This page is about binders for the chemotaxis protein CheW from a Rhodanobacteraceae bacterium; the sequence shown may be one domain of it.

Target sequence: MSAVEALPREIRGVMLPVTGGRVLVPNTTMAEVITYARPAPVEGAPAWLLGRLGWRGWGLPVLAFSVLSGVTAAESTENARVAILKALGGHARLPYLGVLTQGFPRLTLIAEDTLLADDAAEGDTPVGVRERVRVHADPAWIPDLAAVERMVLDALPAVA

Starting binder, a 64-residue miniprotein: NARFAILFFRVRAILDADDPDDETYDEAIEELEEFIENLDDEDGDKKAFEDAQRLLERVKRRRR

Backbone model:
């Protein structure tokens, strides 16, 4: 039996373009990409929680990752998409979340020799980012999705 | 460390896939357990240790 054959050495990832960077997730984490439409605002929400958007019969929270992470004060919605991601946290209130993207996500191949730590990165890691990396020399952020999910849950109001 | 990043990415890909088989989960568990056992006690390894344990618990929970 070969354990190497059962767990793939190469993984398909997607680069989600955001203001100031790229968010890297596995392709299987992304459920769908849709055209941006203005979400319904959430009362009292922080600036990075753009609102709720109808998707497959429920209200999808849509966030601006670069605002959440403190990289920018706002992201453009012109020509934007929403990358719908599967939540890891297992919270019944948050099975999916949407990430505003600056254009269509791009596929990339991730392997041990192509995914490297970003040695050029300086300073503290931005909020919501687990690790800054390079994929084939392109800088990207691996998000701390567990932390992001918690921030979204905390920002969603109780039923009024 | 890039080695943890690729392991984390691989395990997350499995957790988010539709219907991975039990053998795939078992291999992810073995890789995570091996990674945890081989970690040094340096300060940088503490976060990797905690993150790997969190992933390991999620894989075990999703397995059944």
């Amino acid at each position: 039996m070969s354990a190497v054959e059962a767990l793939p050495r190469e993984i398909r990832g997607v680069m989600l373009p955001v203001t100031g960077g790229r968010v890297l997730v596995p392709n299987t984490t992304m459920a769908e990409v849709i055209t941006y439409a203005r979400p319904a605002p959430v009362e009292g929400a922080p600036a990075w929680l753009l609102g709720r958007l109808g998707w497959r019969g429920w209200g999808l929270p849509v966030l601006a990752f670069s605002v959440l992470s403190g990289v920018t004060a706002a992201e453009s919605t012109e020509n934007a998409r929403v990358a719908i991601l599967k939540a890891l946290g297992g919270h019944a209130r948050l099975p999916y979340l949407g990430v505003l993207t600056q254009g269509f996500p791009r596929l990339t191949l991730i392997a041990e020799d192509t995914l490297l730590a970003d040695d050029a990165a300086e300073g503290d890691t931005p909020v919501g980012v687990r690790e800054r990396v390079r994929v084939h020399a392109d800088p990207a952020w691996i998000p701390d999705l567990a932390a992001v999910e918690r921030m979204v849950l905390d920002a969603l109001p109780a039923v009024a | 460390n890039a080695r943890f990043a690729i392991l984390f990415f691989r395990v997350r890909a499995i957790l988010d896939a539709d219907d991975p088989d039990d053998e795939t989960y078992d291999e992810a568990i073995e890789e995570l357990e091996e990674f945890i056992e081989n970690l040094d006690d340096e300060d940088g390894d503490k976060k990797a240790f905690e993150d790997a344990q969190r992933l390991l618990e999620r894989v075990k929970r999703r397995r059944r």

All structures and binding effects described here are calculated, not measured, so whether any of these designs really binds is unknown.

### Arg3 and Phe8

Do p.Arg3Ala and p.Phe8Leu, made together in the starting design, weaken predicted binding?

No, predicted binding looks unaffected, and the starting design remains the current lead. Both residues sit on the binder's first helix. Arg3 has no lasting contact with the target, and neither does Ala3. Phe8 rests against the target's Ile142, while Leu8 leans on the target's Arg130 instead. Binder Arg10 also loses a side-chain hydrogen bond to the backbone of target Pro8. Exchanging one oily side chain for another at position 8 is a mild change, which may be why little shifts.

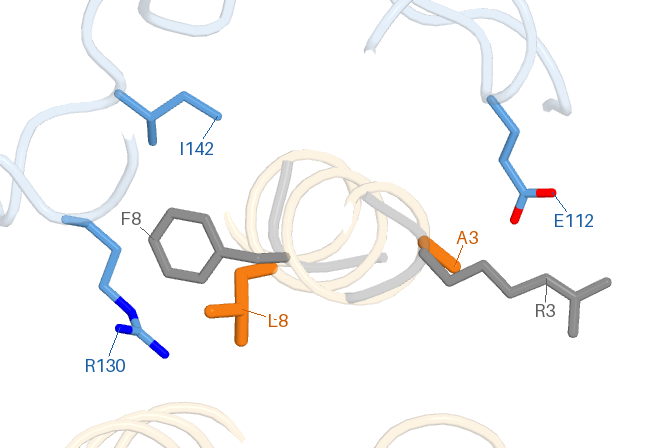
The mutations p.Arg3Ala and p.Phe8Leu, with the old side chains in gray, the new ones in orange and the target's Glu112, Arg130 and Ile142 in blue. The close-ups each come from a single predicted structure, whose polar contacts are dashed; the description keeps to bonds found in a majority of the models.

### Ile6

Identify the impact of p.Ile6Trp on the predicted binding strength of this binder.

Predicted binding strength increases, and Trp6 is carried forward in the new current lead. Ile6, on the first helix, packs against the target's Ala111, Glu112 and Leu115. Trp6 keeps all three and also covers the target's Arg9, Ile11 and Ile110. Nearby, binder Ala13 now packs on target Ile11, though Phe8 lets go of Ile142. The likely reason is size: a broad aromatic ring covers more of this largely oily surface than isoleucine can.

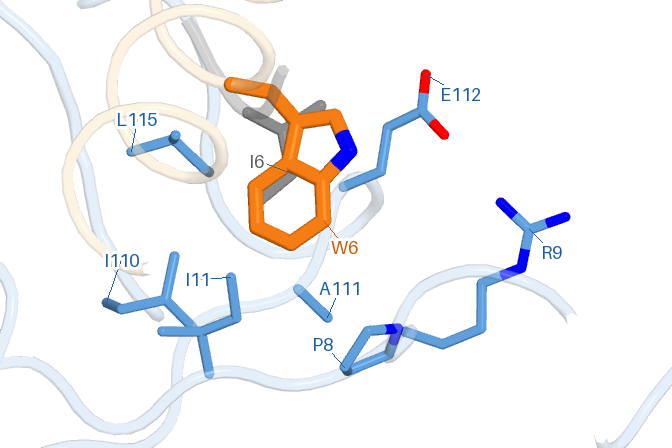
The mutation p.Ile6Trp, drawn with the target's Pro8, Arg9, Ile11, Ile110, Ala111, Glu112 and Leu115.

### Arg12

Quick sanity check on p.Arg12Asp: predicted gain, loss, or wash?

A predicted loss, so the current lead keeps Arg12. This first-helix arginine lies along the target's Pro26 and Leu88, and its side chain hydrogen-bonds to the backbone of target Lys86. Asp12 gives up all of that for a salt bridge with the target's Arg130. Binder Arg58, on the third helix, also loses its contacts with target Gly89. One inference is that a single new charge pair doesn't repay what the longer arginine was holding.

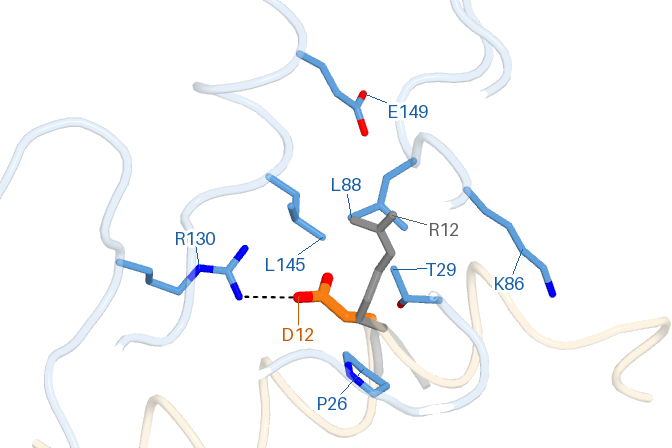
The mutation p.Arg12Asp, drawn with the target's Pro26, Thr29, Lys86, Leu88, Arg130, Leu145 and Glu149.

### Ala5

Does p.Ala5Asp disrupt the binder's predicted association with the target?

No, the predicted association is unaffected, and the current lead stands. Ala5, on the first helix, packs on the target's Glu131 and hydrogen-bonds to it through its own backbone. Asp5 forms a salt bridge with target Arg130 and touches Ile142, but it also brings a negative charge close to the negative Glu131. Attraction to one neighbor and repulsion from the other may roughly cancel.

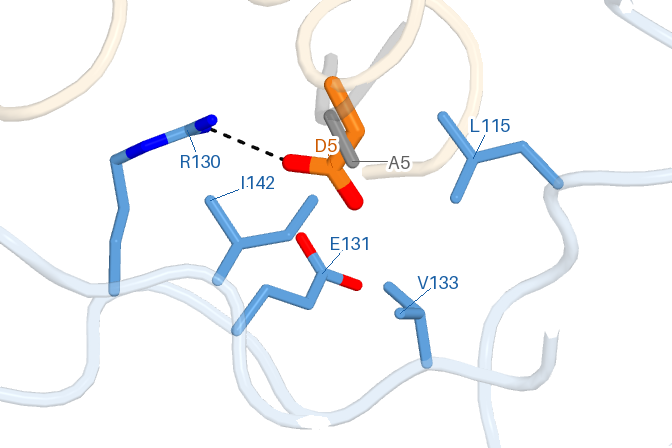
The mutation p.Ala5Asp, drawn with the target's Leu115, Arg130, Glu131, Val133 and Ile142.

### Ala5 and Asp16

Would the variant carrying p.Ala5Trp and p.Asp16Ala be predicted to bind the target better or worse than the current lead?

Worse than the current lead, by prediction, so neither mutation is kept. Trp5 packs on the target's Arg130 and Glu131 but loses the backbone hydrogen bond that Ala5 made to Glu131. At the other end of the first helix, Asp16 packs on target Thr28, Thr29 and Lys86, with a hydrogen bond to Thr29 and a backbone one to Lys86. Ala16 keeps the Lys86 bond and loses the one to Thr29. Binder Arg12 also slips off target Pro26 and the Lys86 backbone. Because the mutations arrive together, the loss can't be pinned on either.

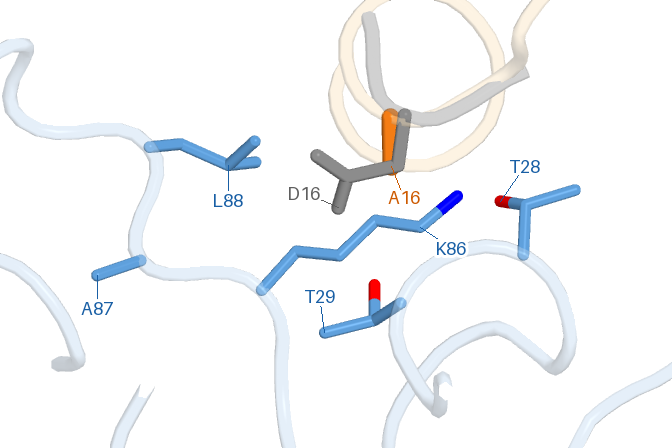
The mutation p.Asp16Ala, drawn with the target's Thr28, Thr29, Lys86, Ala87 and Leu88.

### Asp16 to valine

Does p.Asp16Val weaken predicted binding?

Yes, and by a large margin; the current lead keeps Asp16. The aspartate's packing on the target's Thr28, Thr29 and Lys86, and its hydrogen bonds to Thr29 and Lys86, are described above. With Val16, the model can't settle on a reliable placement, so there are no new contacts to interpret. A cautious inference is that an oily, branched side chain is poorly suited to a spot lined by two threonines and a lysine.

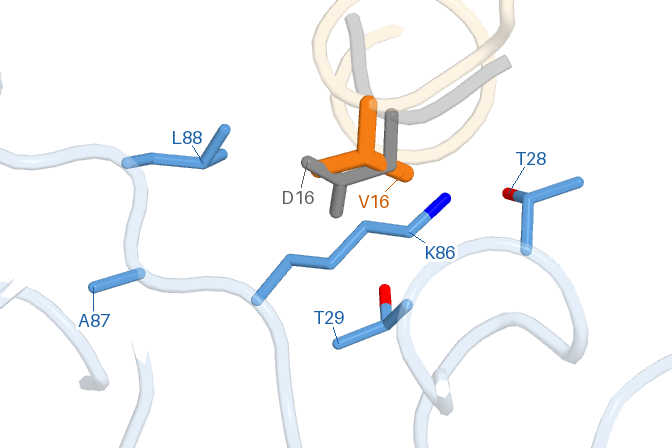
The mutation p.Asp16Val, drawn with the target's Thr28, Thr29, Lys86, Ala87 and Leu88.

### Ile14 and Thr24

Identify the impact of p.Ile14Val with p.Thr24Gln on the predicted binding strength of this binder.

Predicted binding strength is unaffected, and neither mutation is carried forward. Ile14 on the first helix and Thr24 on the second both only graze the target's Leu7. Val14 packs on Leu7 more firmly, and the side chain of Gln24 reaches the backbone of target Ala6 with a hydrogen bond. Meanwhile binder Arg58 loses its hydrogen bond to the backbone of target Gly89. Small gains at one edge may be offset by that loss at another, though the pair can't be separated here.

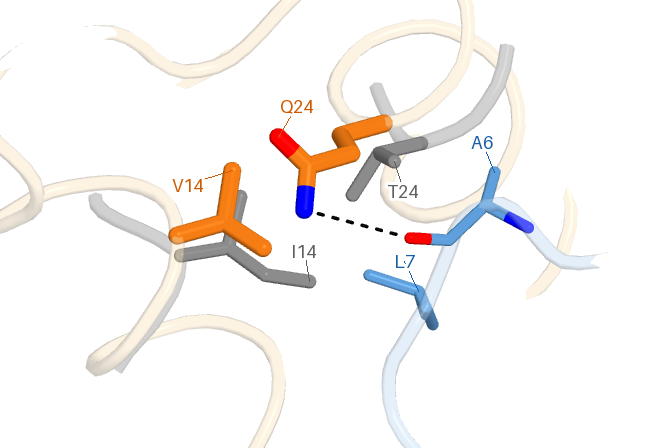
The mutations p.Ile14Val and p.Thr24Gln, drawn with the target's Ala6 and Leu7.

### Asp16 to isoleucine

Quick sanity check on p.Asp16Ile: predicted gain, loss, or wash?

A loss, and a large one by prediction; Asp16 stays in the current lead. As with valine, the model finds no dependable arrangement for the mutant, so the aspartate's contacts with the target's Thr28, Thr29 and Lys86 have no clear replacement. Isoleucine is also oily and branched, and bulkier still, so the same inference fits: this polar corner doesn't seem to accommodate such a side chain.

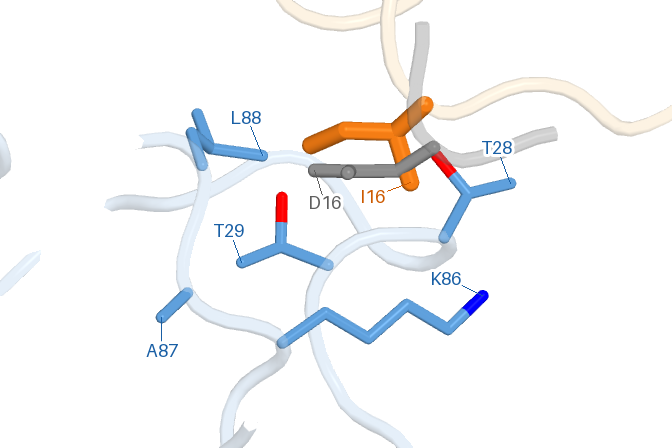
The mutation p.Asp16Ile, drawn with the target's Thr28, Thr29, Lys86, Ala87 and Leu88.

### Glu23 to phenylalanine

Does p.Glu23Phe disrupt the binder's predicted association with the target?

No, the predicted association is unaffected, and the current lead is unchanged. Glu23, on the second helix, has no lasting contact with the target. Phe23 does find one, packing on the target's Glu5, while binder Arg58 loses its hold on Gly89 across the interface. An aromatic ring set against a charged glutamate has little oily surface to cover, which may be why the new contact brings no visible benefit.

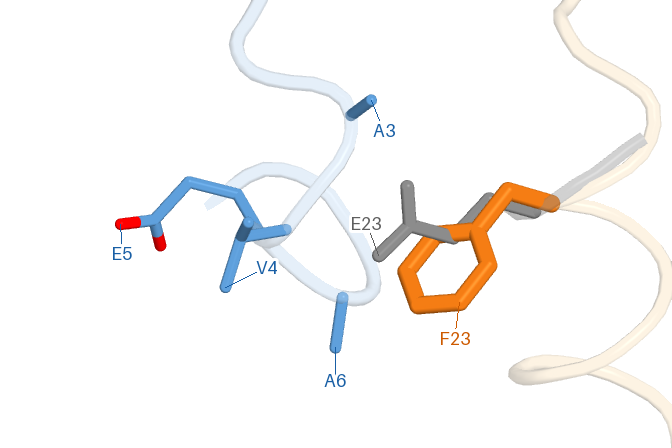
The mutation p.Glu23Phe, drawn with the target's Ala3, Val4, Glu5 and Ala6.

### Glu23 to histidine

Would the p.Glu23His variant be predicted to bind the target better or worse than the current lead?

Neither; the prediction is about the same, and Glu23 stays. The glutamate makes no steady contact with the target, and His23 makes none either. The only recorded change is distant: binder Arg58 no longer packs on target Gly89. A side chain that doesn't meet the target has little direct way to alter binding, whatever its charge.

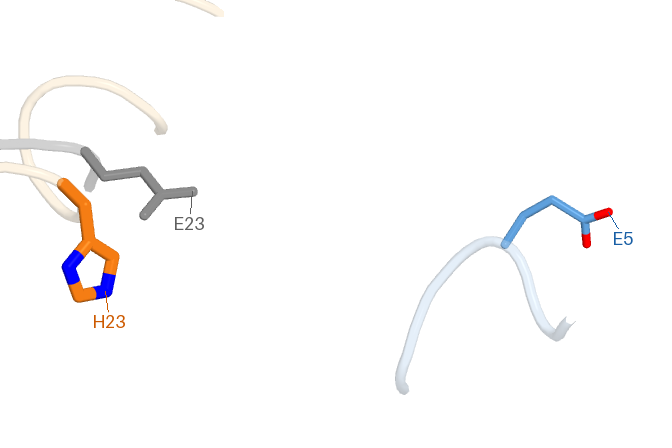
The mutation p.Glu23His, drawn with the target's Glu5.

### Asp16 and Glu27

Do p.Asp16Gly and p.Glu27Asp, made together, weaken predicted binding?

No, they are predicted to strengthen it, and both are carried forward in the new current lead. Gly16 keeps the backbone hydrogen bond to the target's Lys86 but drops the aspartate's packing and its bond to Thr29. Next door, binder Ala17 now packs on target Thr28. On the second helix, Glu27 touches the target's Ala6 and Leu7, while the shorter Asp27 keeps only Leu7. Binder Arg12 also loses Pro26 and the Lys86 backbone. More contacts vanish than appear, so they don't explain the gain, and the two mutations can't be credited separately.

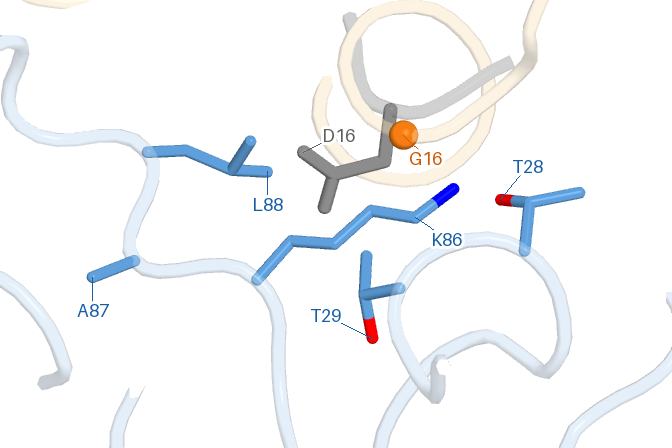
The mutation p.Asp16Gly, drawn with the target's Thr28, Thr29, Lys86, Ala87 and Leu88.

### Phe4 and Ala5

Identify the impact of p.Phe4Arg with p.Ala5Ile on the predicted binding strength of this binder.

Predicted binding strength increases, and both mutations join the current lead. Phe4, early in the first helix, packs on the target's Arg130; Arg4 instead forms a salt bridge with the target's Glu131. Ala5 only brushes Leu115 and Glu131, while Ile5 packs on Leu115, Ala117, Glu131 and Val133. A plausible reading is that opposite charges pair at position 4 and an oily side chain meets oily neighbors at position 5. How much each contributes is unknown.

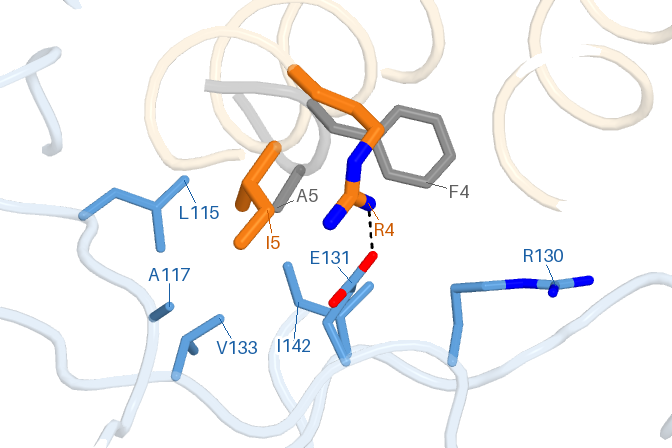
The mutations p.Phe4Arg and p.Ala5Ile, drawn with the target's Leu115, Ala117, Arg130, Glu131, Val133 and Ile142.

### Ile5 and Trp6

Quick sanity check on p.Ile5Thr with p.Trp6Tyr: predicted gain, loss, or wash?

A predicted loss, so Ile5 and Trp6 both stay in the current lead. Thr5 gains a hydrogen bond to the target's Glu131 but no longer reaches Ala117 or Val133. The side chain of Tyr6 hydrogen-bonds to the backbone of target Arg9 and still covers Ile11, Ile110, Ala111 and Glu112, but it loses Glu10. Binder Arg10 also comes away from target Leu7. Less oily packing may outweigh the added hydrogen bonds, though the two mutations aren't tested apart.

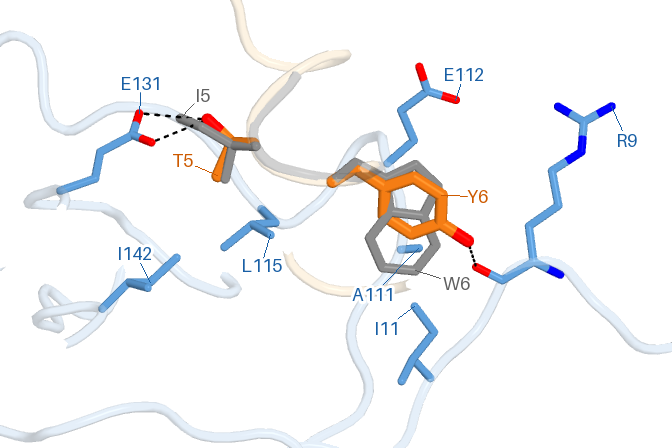
The mutations p.Ile5Thr and p.Trp6Tyr, drawn with the target's Arg9, Ile11, Ala111, Glu112, Leu115, Glu131 and Ile142.

### Asp27

Does p.Asp27Gln disrupt the binder's predicted association with the target?

No, the predicted association is unaffected, and Asp27 is retained. In the current lead this second-helix residue packs on the target's Ala6, and Gln27 does the same. The mutation removes a negative charge, but no charged partner on the target is recorded for it, so the charge probably matters little here.

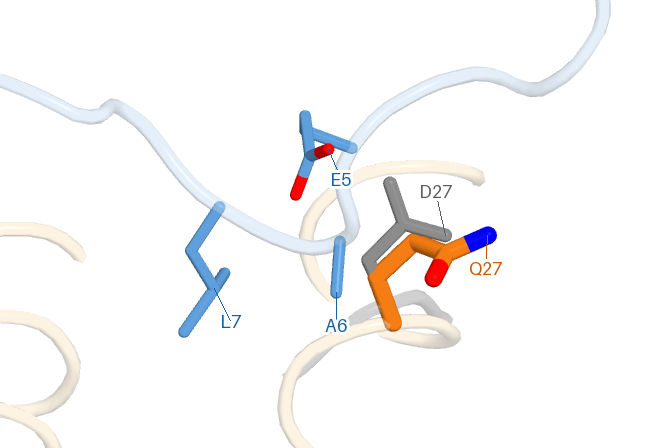
The mutation p.Asp27Gln, drawn with the target's Glu5, Ala6 and Leu7.

### Arg10

Would the p.Arg10Ala variant be predicted to bind the target better or worse than the current lead?

Worse than the current lead, by prediction, so Arg10 stays. From the first helix, the arginine packs on the target's Leu7 and Ile11, and its side chain hydrogen-bonds to the backbone of Pro8. Ala10 only skims Leu7 and Ile11, and the hydrogen bond is gone. Binder Arg3 picks up a salt bridge with target Glu112, but that doesn't rescue the prediction. Here a single mutation isolates the effect, and alanine is probably just too short to do the arginine's work.

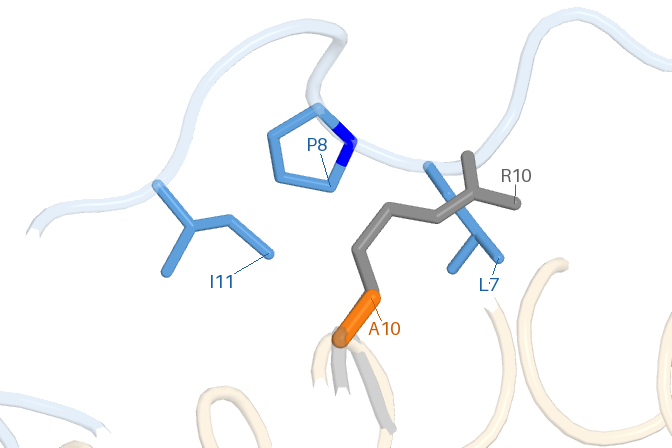
The mutation p.Arg10Ala, drawn with the target's Leu7, Pro8 and Ile11.

### Arg12 again

Does p.Arg12Asp weaken predicted binding in the present background?

No, this time it is predicted to strengthen it, and Asp12 is carried forward in the new current lead. The same mutation was a predicted loss earlier, but Arg12 then held the target's Pro26, Leu88 and the Lys86 backbone. Now it sits near the target's Arg130, positive beside positive. Asp12 packs on Pro26 and forms a salt bridge with Arg130. The inference is that replacing repulsion with attraction pays once the arginine has no good contacts left to lose.

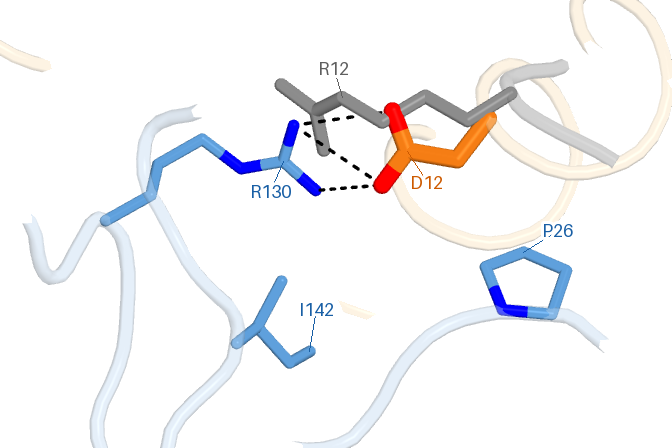
The mutation p.Arg12Asp in the later background, drawn with the target's Pro26, Arg130 and Ile142.

### Ala17 and Asp27

Identify the impact of p.Ala17Asp with p.Asp27Gln on the predicted binding strength of this binder.

Predicted binding strength is unaffected, and neither mutation is kept. Ala17, in the loop after the first helix, packs on the target's Thr28, while Asp17 hardly meets it. Asp27 packs on target Leu7; Gln27 covers Ala6 as well, and its side chain hydrogen-bonds to the Ala6 backbone. A weaker contact at one site may balance a stronger one at the other, but the pair leaves that open.

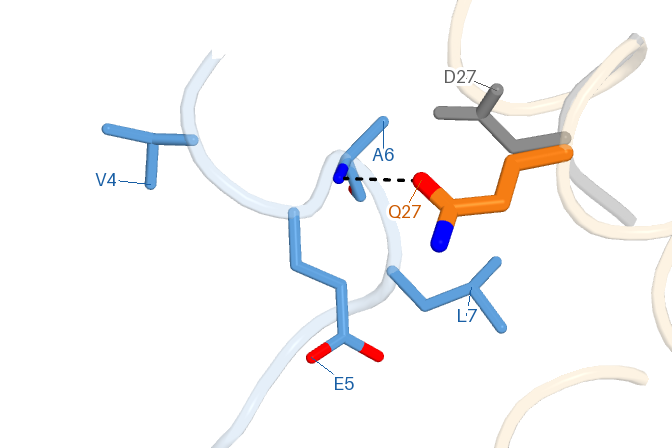
The mutation p.Asp27Gln, made alongside p.Ala17Asp, drawn with the target's Val4, Glu5, Ala6 and Leu7.

### Ala17 and Glu50

Quick sanity check on p.Ala17Asp with p.Glu50Arg: predicted gain, loss, or wash?

A wash, by prediction, and the current lead is unchanged. Asp17 again loosens the packing on the target's Thr28. On the third helix, neither Glu50 nor Arg50 makes lasting contact with the target, although nearby binder Arg54 gains a salt bridge with target Asp144. That new charge pair may offset the weaker loop contact, but the combined mutant can't show it.

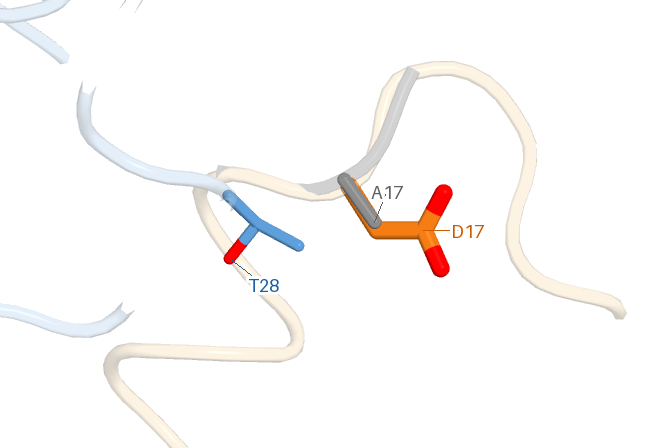
The mutation p.Ala17Asp, made alongside p.Glu50Arg, drawn with the target's Thr28.

### Arg58

Does p.Arg58Trp disrupt the binder's predicted association with the target?

No, the predicted association is unaffected, and Arg58 stays. This third-helix arginine packs on the target's Ala146 and forms a salt bridge with Glu149. Trp58 gives up the salt bridge, keeps Ala146 and spreads onto Leu88 and Gly89, while binder Leu15 also comes to rest on Leu88. The wider packing of an aromatic ring may make up for the lost charge pair.

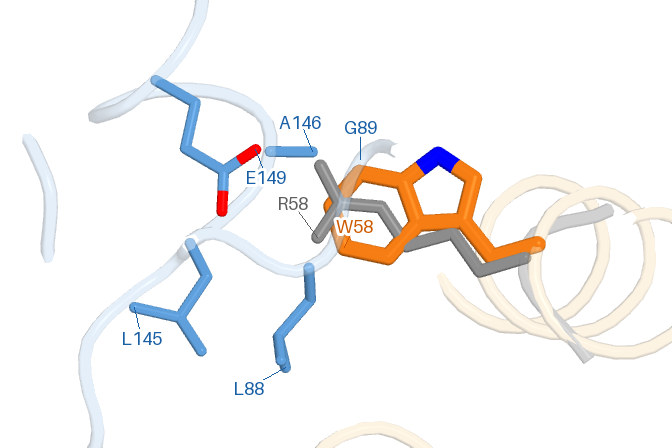
The mutation p.Arg58Trp, drawn with the target's Leu88, Gly89, Leu145, Ala146 and Glu149.

### Which design comes out best?

The best is the current lead as it stood after the second p.Arg12Asp. It carries p.Phe4Arg, p.Ala5Ile, p.Ile6Trp, p.Arg12Asp, p.Asp16Gly and p.Glu27Asp, and its predicted binding is far better than the starting design's.

Final binder: NARRIWLFFRVDAILGADDPDDETYDDAIEELEEFIENLDDEDGDKKAFEDAQRLLERVKRRRR

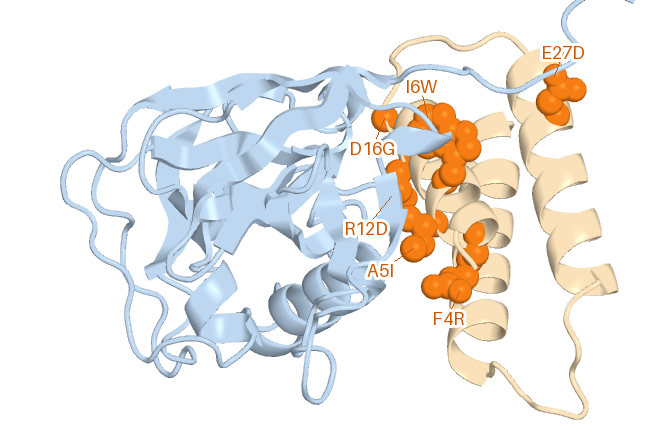
The whole final complex, with the target in pale blue, the binder in pale orange and the side chains that differ from the start as orange spheres.

### What does this target want from a binder?

The predictions favor a first helix that carries most of the interface. Position 6 favors a large aromatic residue: tryptophan improves on isoleucine over the target's Ile11, Ile110, Ala111 and Leu115. Tyrosine did worse there, but only alongside a change at position 5. Position 5 appears to suit isoleucine, facing Leu115, Ala117 and Val133, and position 4 an arginine facing Glu131, though those two gains came together. Position 10 needs a long side chain such as arginine, since alanine alone is a predicted loss.

Position 12 depends on its surroundings. An acid facing the target's Arg130 helps only once the arginine it replaces has lost its better contacts.

At position 16, near Thr28, Thr29 and Lys86, the thing to avoid is a bulky, oily, branched residue: valine and isoleucine are both large predicted losses. Glycine is favored, with the doubt that it arrived with p.Glu27Asp.

Elsewhere the predictions are tolerant. Positions 23 and 58 accept quite different side chains with little change, as does position 27 when aspartate becomes glutamine. Effort there seems less rewarding than fitting the first helix well.